Mutating a nanobody against a PAS domain-containing protein from Anaerolineae bacterium

Target sequence: MTHKADLLTSFFDNADAVMYMKDGQGHFIMVNRRAAELAGLSQEELVGKTSYDLVPKDEADRVSAVDQKVRETRAPLNFKDKLTLPSGEVTLLDHKFPVSIDGYPNAIGGIAIVISE

Starting nanobody: QVQLQESGGGLVQPGGSLRLSCSASGSIFNIYSMGWYRQALGKQRELVANINSDGSTNYIDSVKGRFTISRDNAKNMVYLQMNSLKPEDTAVYFCNAFEINEDAVGYPREYWGQGTQVTVSS

This is the structural model for those sequences.
Amino acid sequence: MTHKADLLTSFFDNADAVMYMKDGQGHFIMVNRRAAELAGLSQEELVGKTSYDLVPKDEADRVSAVDQKVRETRAPLNFKDKLTLPSGEVTLLDHKFPVSIDGYPNAIGGIAIVISE
Amino acid sequence: QVQLQESGGGLVQPGGSLRLSCSASGSIFNIYSMGWYRQALGKQRELVANINSDGSTNYIDSVKGRFTISRDNAKNMVYLQMNSLKPEDTAVYFCNAFEINEDAVGYPREYWGQGTQVTVSS
């Protein structure tokens, strides 16, 4: 039953890309190891937080506006952003996309590549 | 600089129809989506419908089957055909465009028209 889930979790956590899923209100509901490392938190600590917990308000507002447009359009989007994390500034190329999953209406996912730190 | 201009609003009886038009002028190179939003008195602005660059469309549930968004790329126009209008459709309707520039860090641009009033009254 869980063997496929274990394989996907291992893939997810060993990727050198930032990967995450957010609910319709912007709470992280799933984050990989790389995402947690960039945030300076454990994966458990990062789940439930929003961008407003991680970056300054103006950066979080920008992220939230892009995320909301992905929800409304139901279409993927590439977005380059510079974020001020507690661990330092990073520049990310973020590929955001809608996710259809039971229990999480308007969920979105993202895969991001760090292009400078 | 993108400028959006709505037209076609007005007063109509329940069950009637209106067609809203939105003209876009200026340099629009990286439009991700265009859409219609509405704001009823005392309420927050809400999405009504949007059309993506690939022509795919999305609607909120309350207007599905009654409203149709369309685009004429040659004329740089977006339309909202509103049929079977109800009093709860009464609102100011705003045209919206969302521009992404992948060459620029943190550079989304969102453009709004001034709005056109739609009033559905017996």

The starting design sat across a helical stretch of the target, the following loop and a strand. The nanobody's Y37, N96, F98 and E110 gathered around target K69, its Y32 reached from K69 to L77, and CDR2 met target T73 and R74. CDR3 ran along the strand, with G106 hydrogen-bonded backbone to backbone with target K80.

All structures and binding effects here were computed, and none was checked by experiment. Residues are numbered sequentially along each chain, without an antibody numbering scheme. Every mutation was made in the nanobody, on the best design so far, called the parent.

The Y32A, F98Y, D103E mutant came out far behind in the prediction. Y32 had rested against target K69, T73 and L77 and hydrogen-bonded to T73 and the A75 backbone, whereas alanine held no lasting contact. Y98 added contact with target L77, and E103 made a backbone hydrogen bond to target K80. Removing the Y32 ring was a plausible cause, though not isolated here.

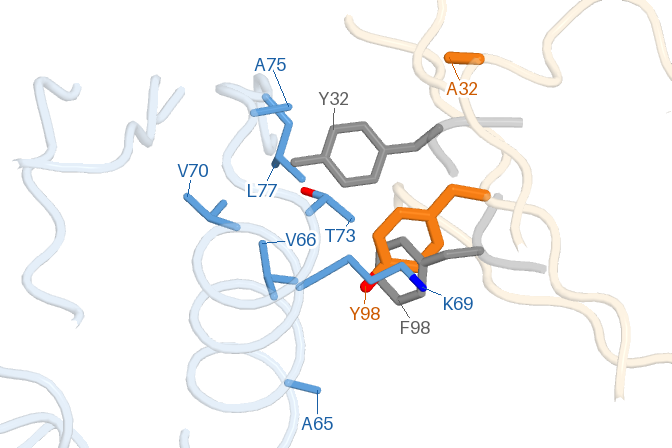
Y32A and F98Y near target K69, T73, A75 and L77, with old side chains in gray, new ones in orange and target residues in blue. The close-ups each come from a single predicted structure, whose polar contacts are dashed; the discussion ignores those that don't recur across predictions.

N52E with F98V was predicted to be severely damaging. In the parent, N52 hydrogen-bonded to the backbone of target T73 and F98 lay against target K69. The mutant could not be placed reliably on the target, so its contacts were unknown and neither mutation could be singled out.

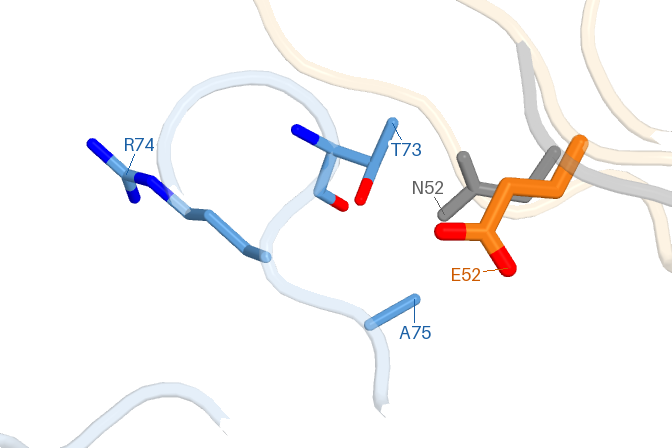
N52E beside target T73, R74 and A75, with the mutant laid onto the parent's pose.

N52I with A104I gave a predicted gain and became the parent. I52 traded the hydrogen bond to the target T73 backbone for nonpolar contact with that residue, and nanobody N50 picked up a bond to the target E72 backbone. Position 104 only grazed target K80 before and after. The contacts pointed toward I52, which may have suited the threonine's methyl group, but the two mutations were not separated.

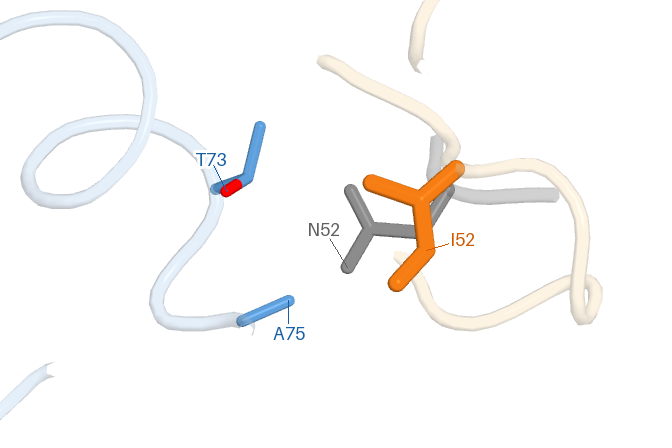
N52I next to target T73 and A75.

A large predicted loss followed F98W with I100S. The larger W98 kept target K69 and reached L77 but gave up V66. S100 exchanged isoleucine's contact with target L77 for a hydrogen bond to the N78 backbone. Nanobody Y32 also lost its hold on target K69 and T73, suggesting that the pair had disturbed a neighboring anchor.

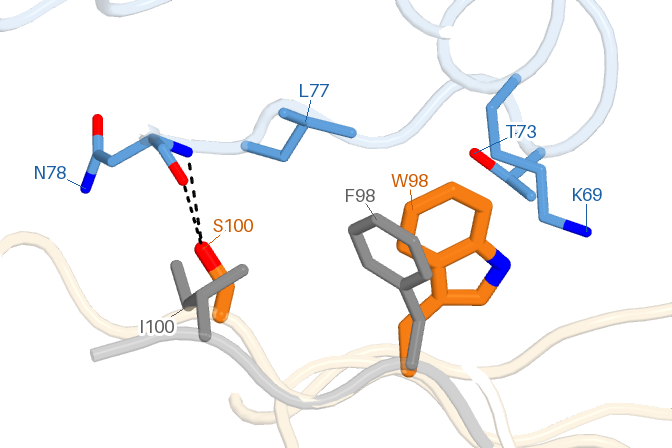
F98W and I100S among target K69, T73, L77 and N78, with the parent laid onto the mutant's pose.

I28T alone came out far behind in the prediction. Neither residue made a stable contact with the target, so direct contacts did not explain the result. Nearby Y32, however, lost its interactions with target T73 and A75, and nanobody K64 came close to the like-charged target R74. I28 may have supported the shape of CDR1.

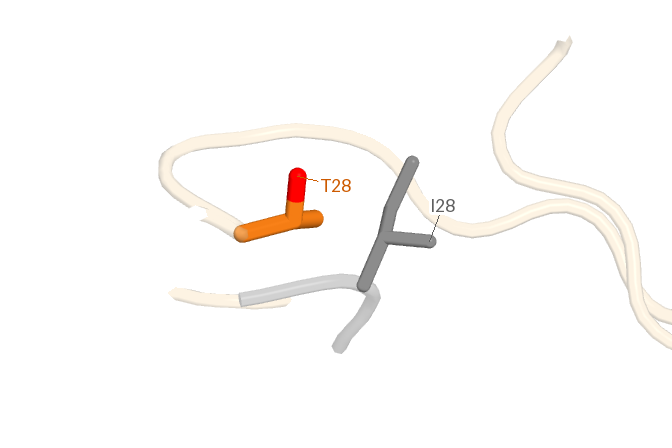
I28T, with no target residue close enough to be drawn.

Combining N50D, N58H and E102A was predicted to be strongly damaging. D50 still touched target T73 but lost the bond to the E72 backbone, which a carboxylate cannot donate. H58 lay against target R74 in place of the asparagine's hold on T73, and A102 gave up the hydrogen bond and contact with target N78. Nanobody Y32 again let go of T73 and A75, and no single cause could be assigned.

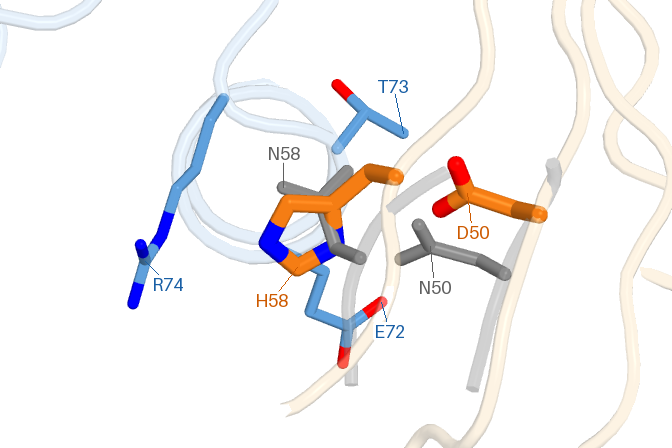
N58H and N50D facing target E72, T73 and R74.

Y32R with S33D produced a large predicted loss. R32 kept the contact with target L77 and the bonds to the A75 and P76 backbone, but not the tyrosine's interactions with K69 and T73. D33 formed a salt bridge with target K69, which serine had only brushed. The new charge pair apparently could not offset the losses, which extended to CDR2's grip on target T73.

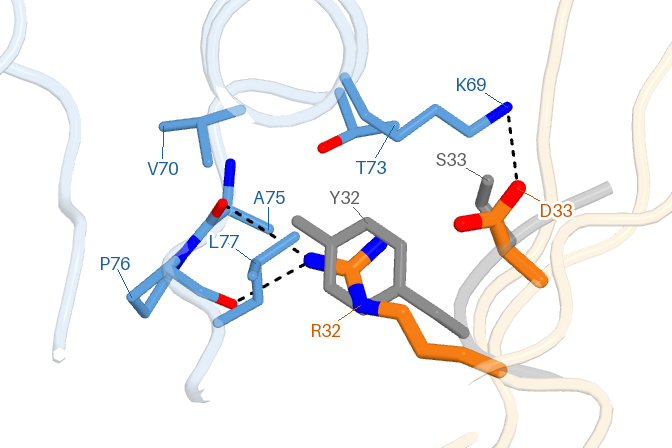
Y32R and S33D around target K69, T73, A75, P76 and L77.

Y32L by itself fell far behind the parent in the prediction. Leucine retained only the contact with target L77, and nanobody N50 and N58 also stopped resting against target T73. Hydrophobic bulk alone seemed insufficient where tyrosine had offered both a broad ring and a hydrogen-bonding hydroxyl.

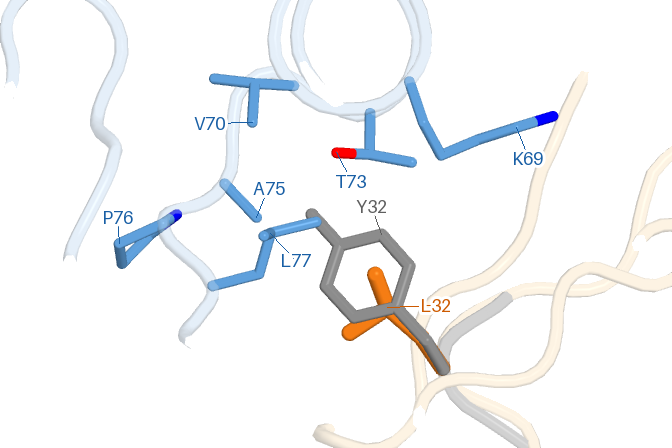
Y32L amid target K69, T73, A75, P76 and L77.

P108V was predicted to be advantageous and was carried forward. Proline had touched target V66 and F79, and valine kept both while adding R62. Its branched side chain may have fitted this patch better, or removing proline may have let CDR3 relax. Elsewhere, nanobody N58 moved its hydrogen bond from the backbone of target T73 to that of E72, and nanobody K64 approached target R74.

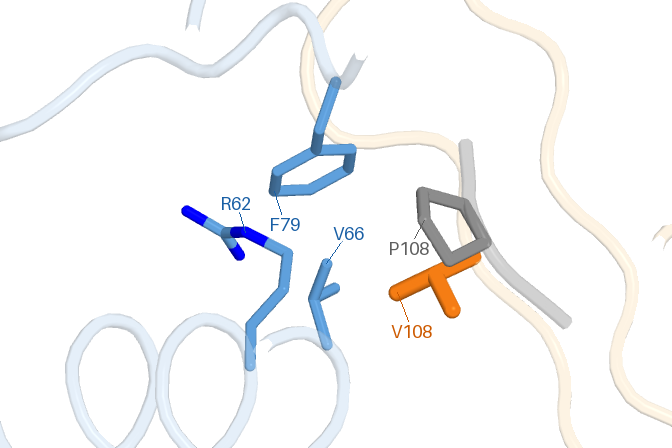
P108V against target R62, V66 and F79.

The F98I, G106L mutant was a large predicted loss. F98 had covered target V66 and K69, and G106 had paired with the K80 backbone. No dependable binding arrangement emerged for the mutant. A side chain at 106 might have crowded the strand pairing, but loss of the aromatic ring at 98 could also have been responsible.

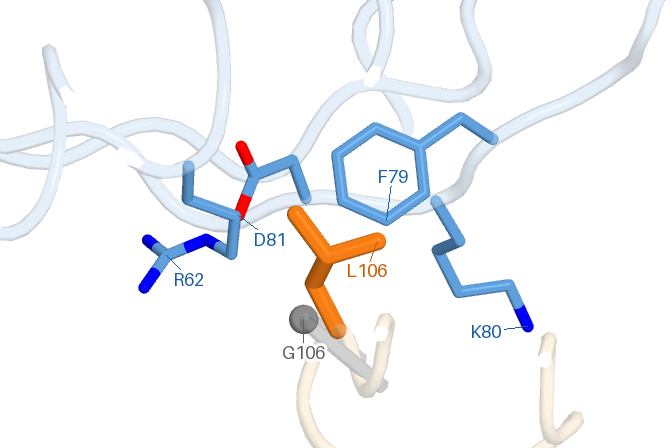
G106L near target R62, F79, K80 and D81, with the mutant laid onto the parent's pose.

Y32L, N58R and Y107V together were predicted to be very damaging. L32 kept target L77 but lost K69 and the bond to the P76 backbone. R58 gave up the bond to the target E72 backbone and set a positive charge beside target R74, a likely repulsion. Position 107 was marginal to the interface either way. Since Y32L had been costly alone, the other mutations could not be judged.

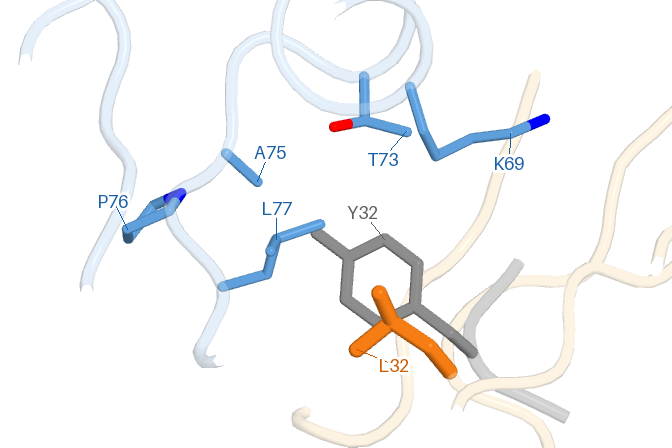
Y32L beside target K69, T73, A75, P76 and L77.

E102D with V105Y was predicted to be tolerated, coming out about level, and the parent was kept. The shorter D102 lost target N78 and made a backbone hydrogen bond to K80. Y105 kept target K80 and D81, left K82 and extended to T91 and I115. There was apparently room for a ring at 105, although opposing effects of the two mutations might have cancelled.

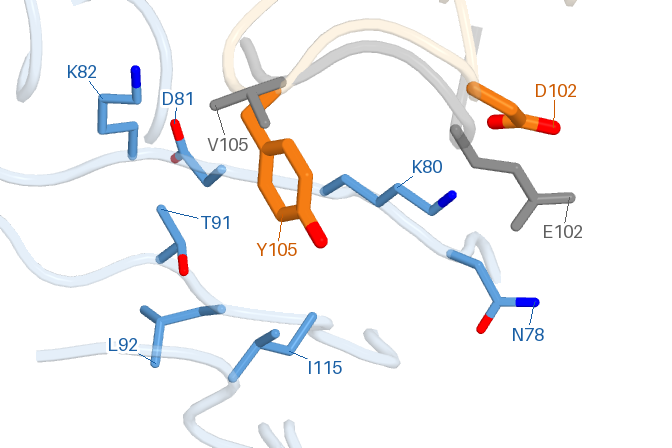
V105Y and E102D along target N78, K80, D81, K82, T91 and I115.

The N50T, I100T, V108E mutant came out ahead in the prediction and became the parent. Each new residue kept its predecessor's target partners: E72 and T73 for T50, L77 for T100, and R62, V66 and F79 for E108. Nanobody I52 gained contact with target A75, N58 regained target T73, and K64 no longer sat near target R74. Glutamate may have suited the positive R62, but no salt bridge was seen, and the gain belonged to the mutations as a set.

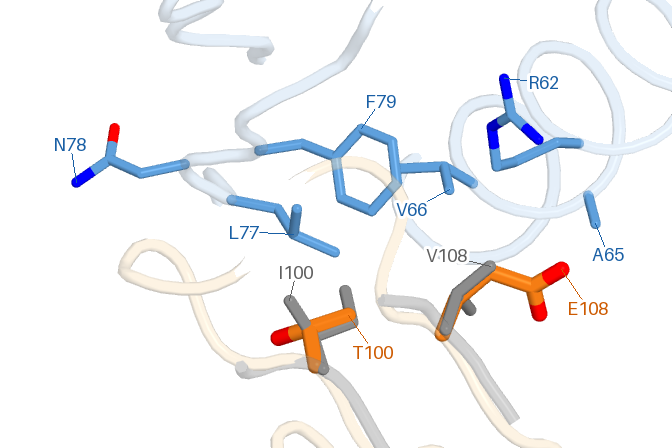
V108E and I100T beside target R62, V66, L77 and F79.

E102K was a predicted loss. Glutamate had touched and hydrogen-bonded to target N78, while lysine merely skimmed target K80. The earlier D102 mutant had also lost N78 without an overall cost, so the reversed charge near a target lysine may have mattered as well.

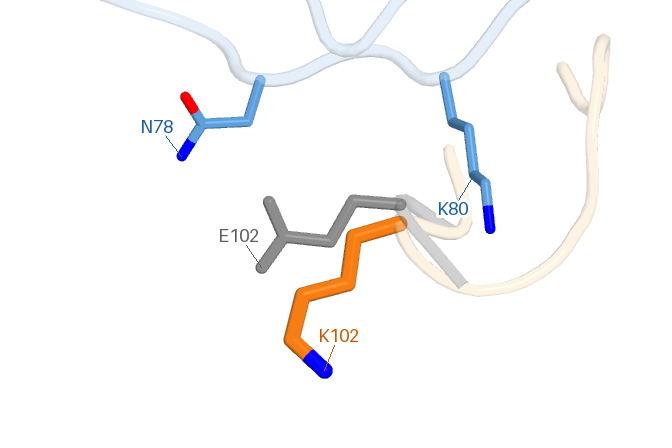
E102K near target N78 and K80.

Y32L, made on this newer parent, came out behind in the prediction, though less steeply than before. Leucine once more touched only target L77, abandoning K69, T73 and the A75 and P76 backbone, and nanobody T100 lost L77. The preference for tyrosine had persisted through changes elsewhere in the interface.

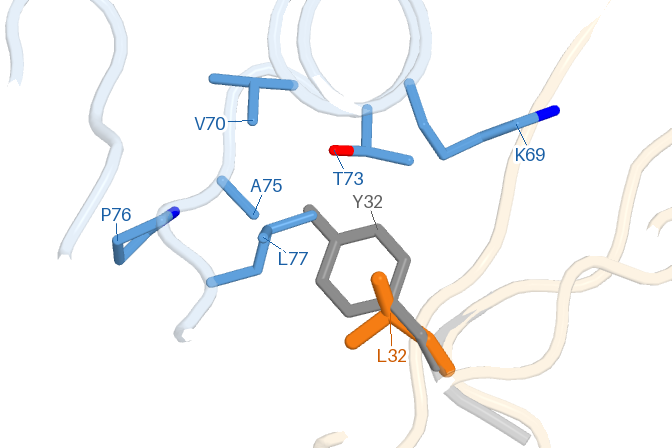
Y32L in the site bordered by target K69, T73, A75, P76 and L77.

T50N, S56R and E108P gave a large predicted loss. Restoring N50 kept contact with target T73 but dropped the bond to the E72 backbone, and restoring P108 kept target V66 and F79 but dropped R62. R56 only grazed target R74, A75 and P76, where serine had made no lasting contact. The result fitted the earlier gain from replacing proline, but the three mutations were not separated.

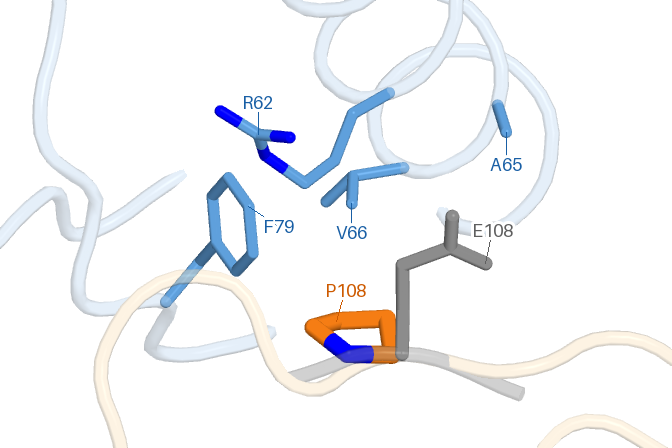
E108P facing target R62, A65, V66 and F79.

N96D was predicted to be heavily damaging. It turned a hydrogen bond with target K69 into a salt bridge, but nanobody Y32 lost its bond to target T73, T50 its bond to the E72 backbone, and I52 its contact with A75. Since nanobody E110 already paired with K69, a second carboxylate may have added little while being costly to strip of water.

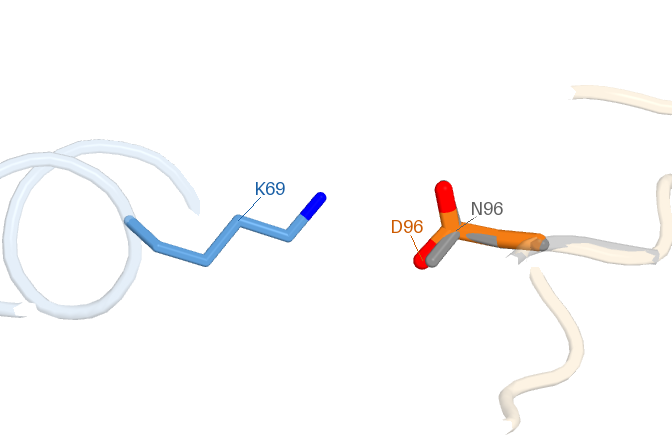
N96D beside target K69, with the parent laid onto the mutant's pose.

The best design carried N50T, N52I, I100T, A104I and P108E relative to the start. It came out far ahead of the starting nanobody in the prediction, and its interface was modeled with confidence.

Final nanobody: QVQLQESGGGLVQPGGSLRLSCSASGSIFNIYSMGWYRQALGKQRELVATIISDGSTNYIDSVKGRFTISRDNAKNMVYLQMNSLKPEDTAVYFCNAFETNEDIVGYEREYWGQGTQVTVSS

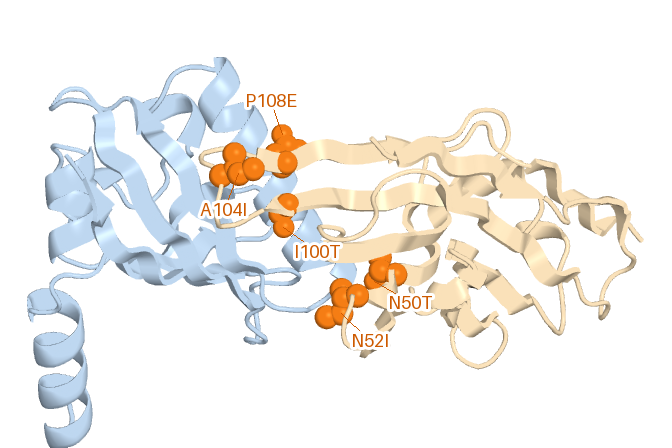
The whole final complex, with the target in pale blue, the nanobody in pale orange and side chains that differ from the start as orange spheres.

The predictions favored a binder built around target K69 through L77. Tyrosine at nanobody position 32 spanned this region with its ring and hydrogen bonds, and every mutant replacing it fell behind. Target K69 was best served by a neutral N96, Y37, the F98 ring and the E110 salt bridge. Y37, E110 and L47, which lay against target E72, were never varied, and F98 was changed only in combinations. In CDR2, the favored set was a small hydrogen-bonding T50, a nonpolar I52 and a neutral N58 over target E72 to A75.

Along the strand, the predictions favored keeping an acidic residue at nanobody position 102 and glycine at 106 for backbone pairing with target K80, although G106 was never changed alone. T100 sufficed against target L77, and position 105 appeared to accept valine or tyrosine. At 108, designs with valine or glutamate reaching target R62, V66 and F79 did better than those with proline. The predictions argued against extra acidic residues aimed at target K69, against new positive charges near target K80 and, less certainly, R74, and against treating a noncontacting residue such as nanobody I28 as free to change.